# Reading a nanobody interface with a FaeA/PapI family regulator

The target is a FaeA/PapI family transcriptional regulator from Escherichia coli.

Target sequence: MKDVYNEIIIFISCQKNERKVEFLRKREIADAIGLTIYQTRSCLEALCSLGIVEKINTGKRISGVWGLR

Starting nanobody, numbered sequentially rather than by an antibody scheme: QVQLVESGGGVVQTGDSLMLSCTVSGHTSSILYTGWFRQTPRKQREFVAAILSLSGLTIYGNSVKGRFTVSRDNAKNMVYLRMNSLKPEDTAVYFCAVLVPTPGRYFTLDDPSYWGQGTQVTVSS

Predicted complex (target, then binder):
Amino acid sequence: MKDVYNEIIIFISCQKNERKVEFLRKREIADAIGLTIYQTRSCLEALCSLGIVEKINTGKRISGVWGLR
Amino acid sequence: QVQLVESGGGVVQTGDSLMLSCTVSGHTSSILYTGWFRQTPRKQREFVAAILSLSGLTIYGNSVKGRFTVSRDNAKNMVYLRMNSLKPEDTAVYFCAVLVPTPGRYFTLDDPSYWGQGTQVTVSS
């Protein structure tokens, strides 16, 4: 799934560069790329373990947001 | 080794439509995205639009969103830019570009690997 990882990275980078949005919710990424929420979580966790993205928790019981490290 | 050839540029009037084409050849199987950029004499090169190879996701710069459409024909190895509602500020040299990913590297829309020669678009008032 390396191409899917690359496309997630590009999408996040595009939101940062074009819209000045540095962090995105998991659902936004899933909807843009055409993945399920489950697939997107798996990809984001893998990218996080590789040090490419980071997760920021926005509060208790609230889904975090993800951005490029 | 990817080769890119743009076509379809020309002189048009404000409000007109124009379609640019990009023929993509060579080692195309590793392309992450194909995109369009434009350059005017007074400004830095500006991102216009791109299409991601796997998902088919299209991405647009803010200045062209809603007016321009990027599309592809994979059977012909072609990528297109349909430009509607053209304005004088769209006057530029338009370049087709692709990104081929390299290991261990961050990928962004602003660092394509290969570029075409460019095609001039001039929009008269």

Every structure and outcome here is a computed prediction, not a lab measurement.

## CDR2 and CDR1 against the target's helices

The first candidate is L to V at position 52, in CDR2, and it is predicted to be a strongly affinity-reducing edit. In the starting design, our initial reference, L52 rests against target E7 and I10. With valine, the binder cannot be placed reliably on the target. Valine is shorter and branches next to the backbone, so it may fail to reach the surface that leucine covers. L52 stays.

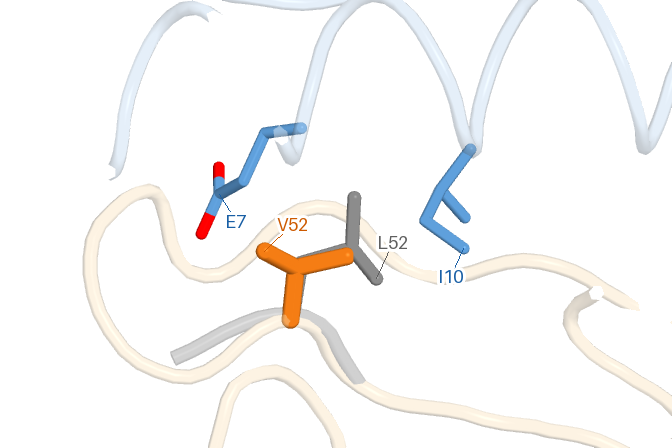
L to V at position 52 near target E7 and I10, with the variant laid onto the earlier pose, the old side chain gray, the new one orange and target residues blue. Dashes in these pictures mark polar contacts in a single prediction; the text follows the consensus of the predictions, so the two can differ.

When L to F at position 57 is introduced, the modelled complex is weaker. This CDR2 leucine lies against target F11 and A32, and phenylalanine meets the same partners. An aromatic ring can pair well with another, but here it picks up nothing new, and its flat, bulky shape may fit less comfortably. The reference keeps leucine.

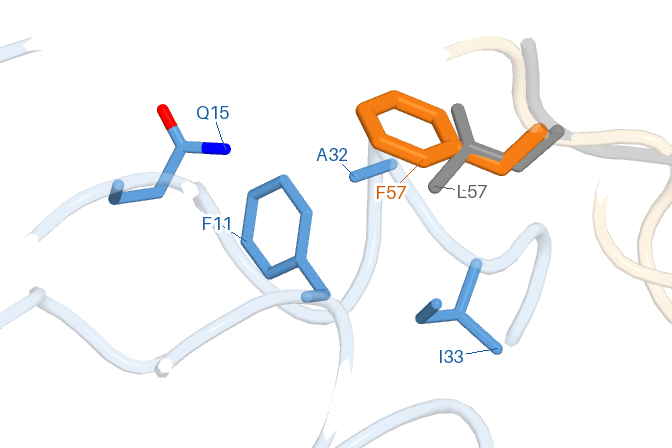
L to F at position 57, with target F11, Q15, A32 and I33.

The candidate with L to I at position 32, in CDR1, is predicted to bind more tightly than the reference. Leucine touches target N6 and I10, whereas isoleucine keeps only N6, and binder L109 also loses touch with I10. In exchange, binder N62 gains a backbone hydrogen bond to target E18, and binder D110 a hydrogen bond to target N17. The benefit may therefore come from a subtle reseating that improves distant polar contacts. This candidate becomes the reference.

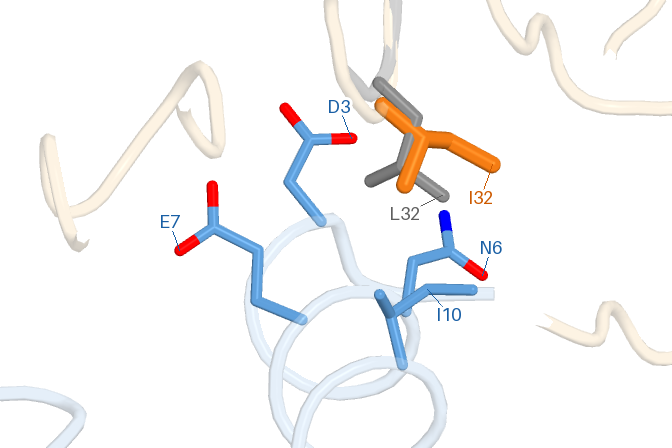
L to I at position 32, with target D3, N6, E7 and I10.

Back in CDR2, L to R at position 54 is computed to be an affinity-neutral edit. Like leucine, arginine lies across target D3, V4 and E7 and makes a backbone hydrogen bond to E7. It adds a salt bridge to that glutamate, while binder S55 loses its contact with target I33. Arginine's flexible hydrocarbon stem probably stands in for leucine, and the gain and loss may cancel. The edit is not kept.

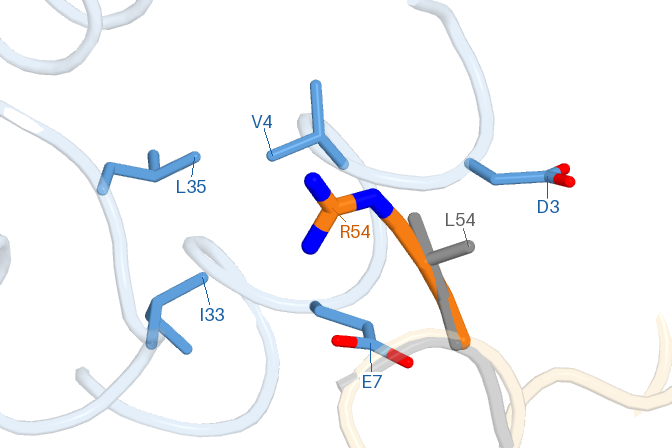
L to R at position 54, with target D3, V4, E7, I33 and L35.

## The CDR3 loop

With R to G at position 105, the complex is predicted to be tighter. Neither residue holds a lasting contact with the target, but nearby binder F107 now reaches target I10. Glycine allows backbone angles that other residues disfavor, so it may let CDR3 settle with that ring against the hydrophobic isoleucine. G105 joins I32 in the new reference.

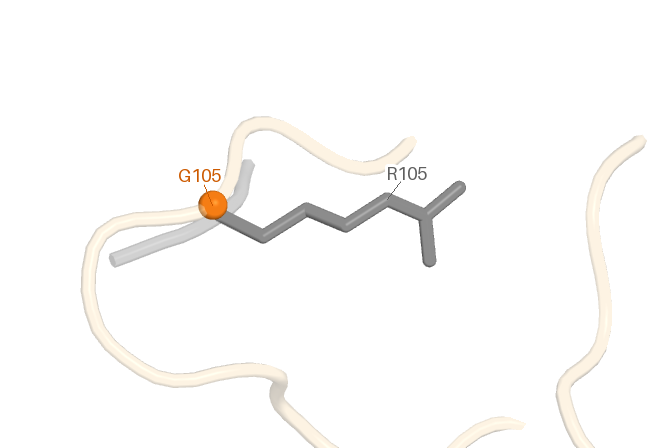
R to G at position 105, with no target residue close enough to draw.

The candidate carrying T to L at position 108 is expected to bind about as tightly as the reference. Threonine only grazes target I10 and S13, and leucine does the same while also brushing target L68. Elsewhere, binder L52 loses its contact with target I10, and binder D110 its hydrogen bond to target N17. Extra hydrophobic surface seems to buy little at such a glancing position, and T108 remains.

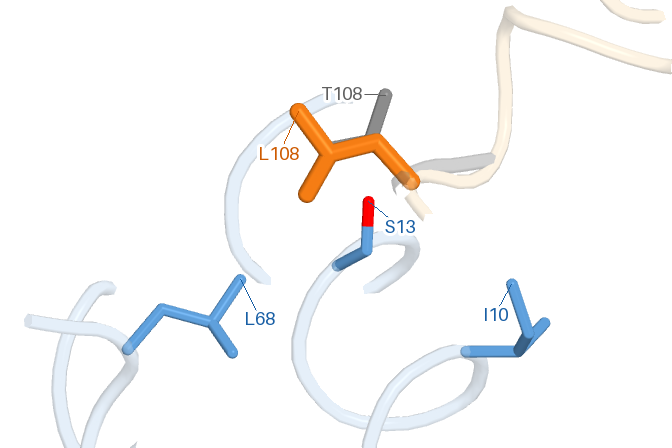
T to L at position 108, with target I10, S13 and L68.

## The loops around the target's N-terminal helix

L to D at position 54 is predicted to reduce affinity sharply. Aspartate preserves the backbone hydrogen bond and the contact with target E7, but gives up leucine's contacts with target D3 and V4. It also puts a negative charge beside the E7 carboxylate. Lost coverage and repulsion are both plausible causes, consistent with the long, positive arginine being tolerated here. The reference is unchanged.

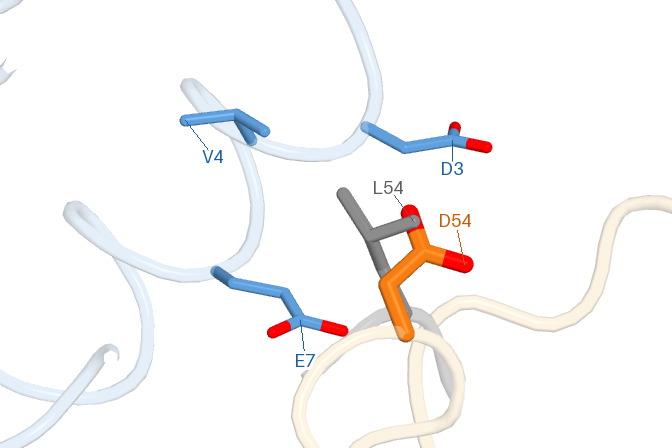
L to D at position 54, with target D3, V4 and E7.

When T to I at position 102 is introduced in CDR3, modelled binding is essentially no different. Neither side chain engages the target consistently. Replacing a hydroxyl with hydrocarbon is most likely to help when the new surface gets buried, and there is no obvious target partner to bury it here. Threonine stays.

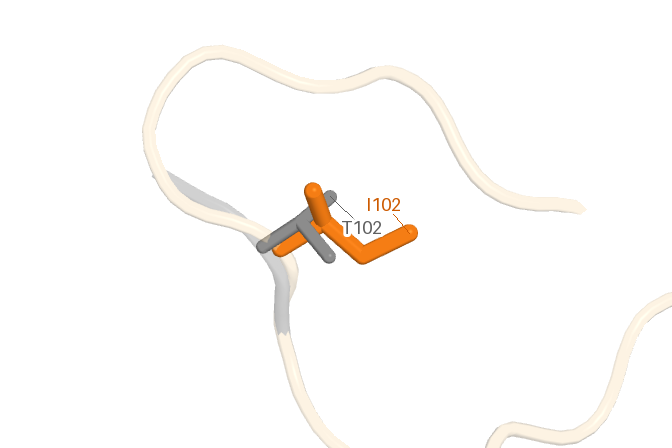
T to I at position 102, with no target residue near enough to show.

The candidate with Y to N at position 33, in CDR1, is predicted to bind less tightly than the reference. Asparagine still touches target I10, as tyrosine does, but the binder shifts. Binder I31, I59 and P101 pick up target D3, F11 and N6, respectively. Meanwhile, binder I32 leaves target N6, binder L54 stops packing against target E7, and binder N62 loses its backbone hydrogen bond to target E18. The large ring may brace an orientation that the replacement contacts cannot match, and Y33 is retained.

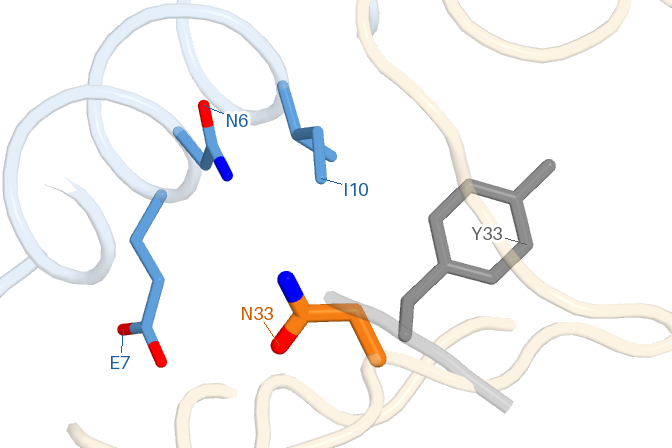
Y to N at position 33, with target N6, E7 and I10.

L to Y at position 54 is computed to be a strongly affinity-reducing edit. Locally, tyrosine does what leucine does, covering target D3, V4 and E7 and keeping the backbone hydrogen bond. However, binder L52 and F107 both come away from target I10. A rigid ring may disturb the neighboring hydrophobic packing in a way that flexible arginine can avoid. Leucine stays.

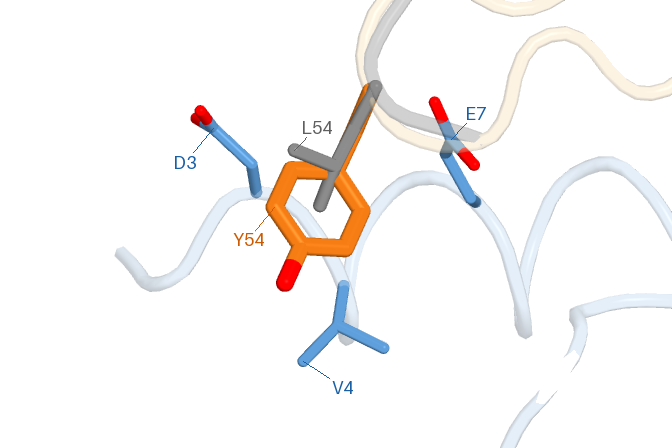
L to Y at position 54, with target D3, V4 and E7.

## CDR3 beside target S13 and C14

With L to K at position 109, the predicted complex is weaker. In the reference, L109 sits against target C14 and forms a backbone hydrogen bond to target S13. Lysine maintains neither interaction. Its charged tip is costly to remove from water, which may draw this part of the loop away from the helix. The edit is dropped.

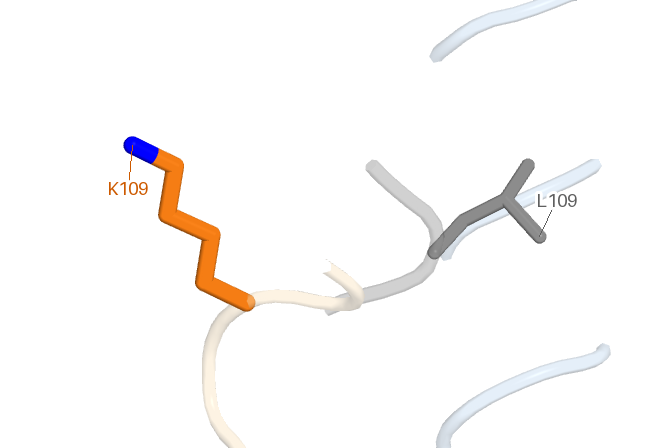
L to K at position 109, with the old binder laid onto the new pose and no target residue close enough to draw.

The candidate with L to I at position 109 is expected to bind less tightly than the reference. Isoleucine keeps both the hydrogen bond to target S13 and the contact with target C14. However, binder D110 now lies near the like charge of target E18, and binder L52 loses target I10. Moving the side chain's branch point may nudge the loop into a less favorable position, so hydrophobicity alone seems insufficient. L109 is kept.

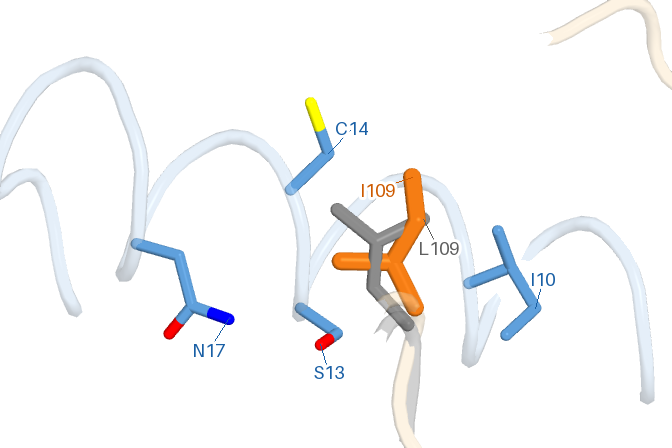
L to I at position 109, with target I10, S13, C14 and N17.

## The CDR2 face and the CDR3 edge

L to I at position 57 is predicted to cause a large loss of affinity. Leucine nestles against target F11 and A32, while the isoleucine candidate yields no trustworthy binding arrangement whose contacts could be compared. Taken with the phenylalanine result, this suggests a site that selects for leucine's shape, even over an isomer of the same size. The reference stands.

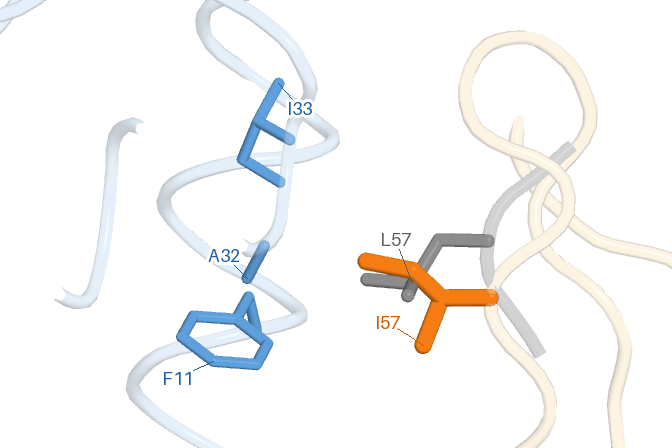
L to I at position 57, with target F11, A32 and I33.

When I to T at position 59 is introduced, the modelled complex is far weaker. This CDR2 isoleucine contacts target C14, and with threonine the binder's placement becomes uncertain. Threonine branches in the same place but is smaller and carries a hydroxyl, so the likely loss is nonpolar cover over the cysteine. I59 stays.

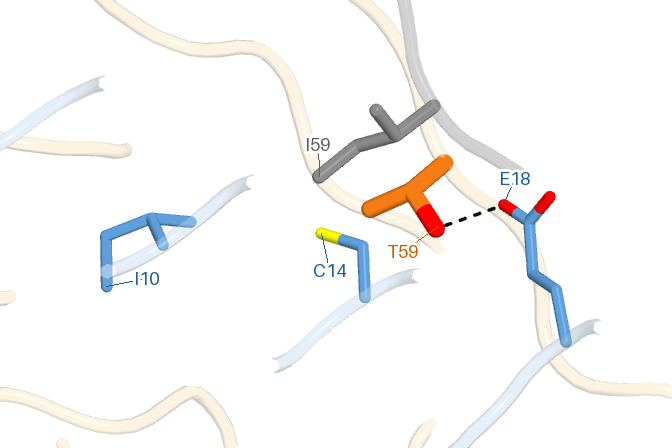
I to T at position 59, with target I10, C14 and E18.

The candidate with S to V at position 55, also in CDR2, is predicted to bind less tightly than the reference. Serine hydrogen bonds to target E7 through both backbone and side chain, and touches target I33. Valine retains only the backbone bond. It has no hydroxyl to offer the carboxylate, which probably explains much of the loss. Serine is retained.

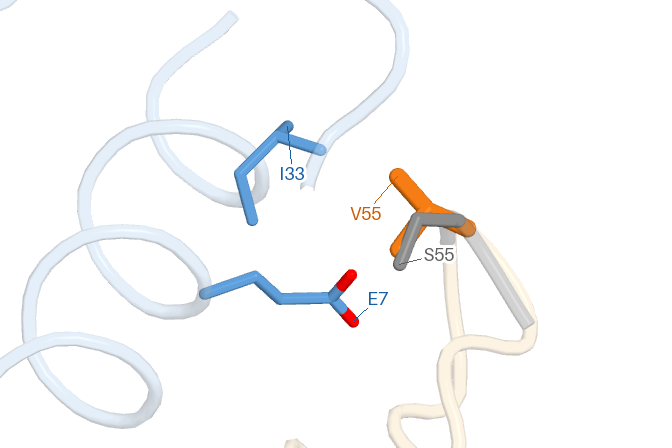
S to V at position 55, with target E7 and I33.

In CDR3, Y to I at position 106 is computed to reduce affinity greatly. Tyrosine touches target I52 and L68 in the starting design, but has no persistent target contact in the current reference, and neither does isoleucine. The contacts do not explain this result, although a role in shaping the loop is possible. Y106 remains.

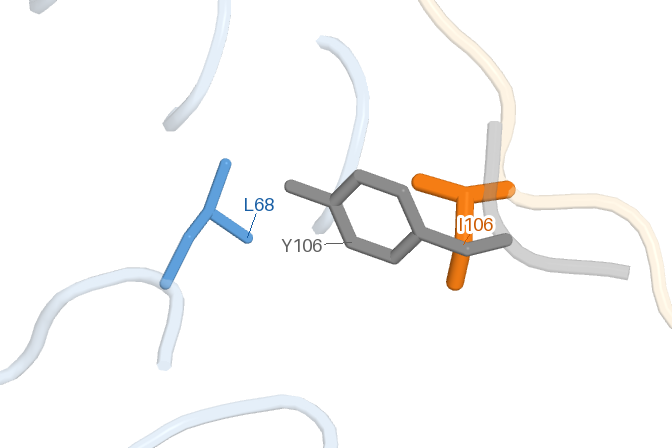
Y to I at position 106, with target L68.

With L to F at position 52, the predicted complex is much weaker. Phenylalanine keeps leucine's contacts with target E7 and I10 and extends to target F11 and I33. Yet binder L54 no longer packs against target E7, and binder L109 loses its backbone hydrogen bond to target S13. The ring may act as a wedge. Since the smaller valine also fares badly, this site appears to need a closely matched size, and L52 stays.

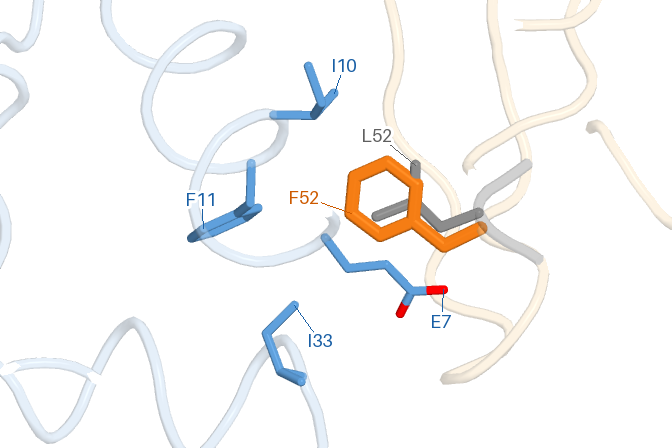
L to F at position 52, with target E7, I10, F11 and I33.

## The interface as a whole

The best design carries L to I at position 32 and R to G at position 105. It is predicted to bind far better than the starting nanobody, and its interface is modelled with confidence.

Final sequence: QVQLVESGGGVVQTGDSLMLSCTVSGHTSSIIYTGWFRQTPRKQREFVAAILSLSGLTIYGNSVKGRFTVSRDNAKNMVYLRMNSLKPEDTAVYFCAVLVPTPGGYFTLDDPSYWGQGTQVTVSS

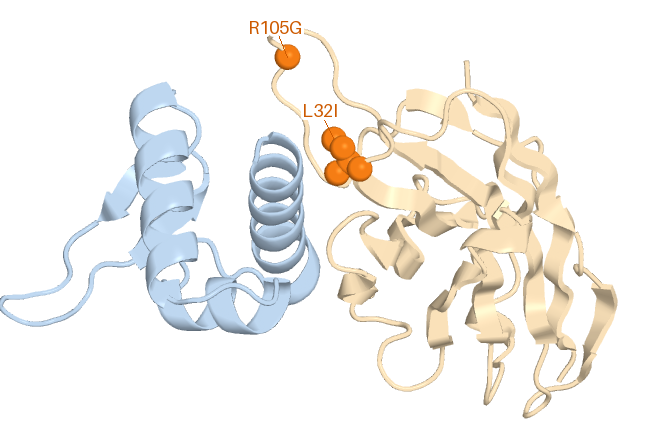
The whole final complex, with the target pale blue, the binder pale orange and the side chains that differ from the start as orange spheres.

The predictions favor a binder that surrounds target E7 with CDR2 hydrogen bonds, from the backbone at positions 53 to 55 and from a small hydroxyl side chain at 55. Position 54 should also cover target D3 and V4, as leucine and arginine both do.

Beside that polar anchor, they favor closely fitted nonpolar side chains: binder L52, Y33 and F107 around target I10, binder L57 against target F11 and A32, and binder I59 and L109 over target C14. Isoleucine at 32 and glycine at 105 appear to help indirectly, the former through hydrogen bonds from binder N62 and D110 to target E18 and N17, the latter through binder F107. Tyrosine is preferred to isoleucine at 106, for reasons that remain unclear.

The predictions argue against a negative charge at 54, aromatic rings at 52, 54 or 57, lysine at 109, and smaller polar residues at 33 or 59. They also disfavor branching next to the backbone at 52, 55, 57 and 109, where even a conservative-looking edit can cost predicted affinity.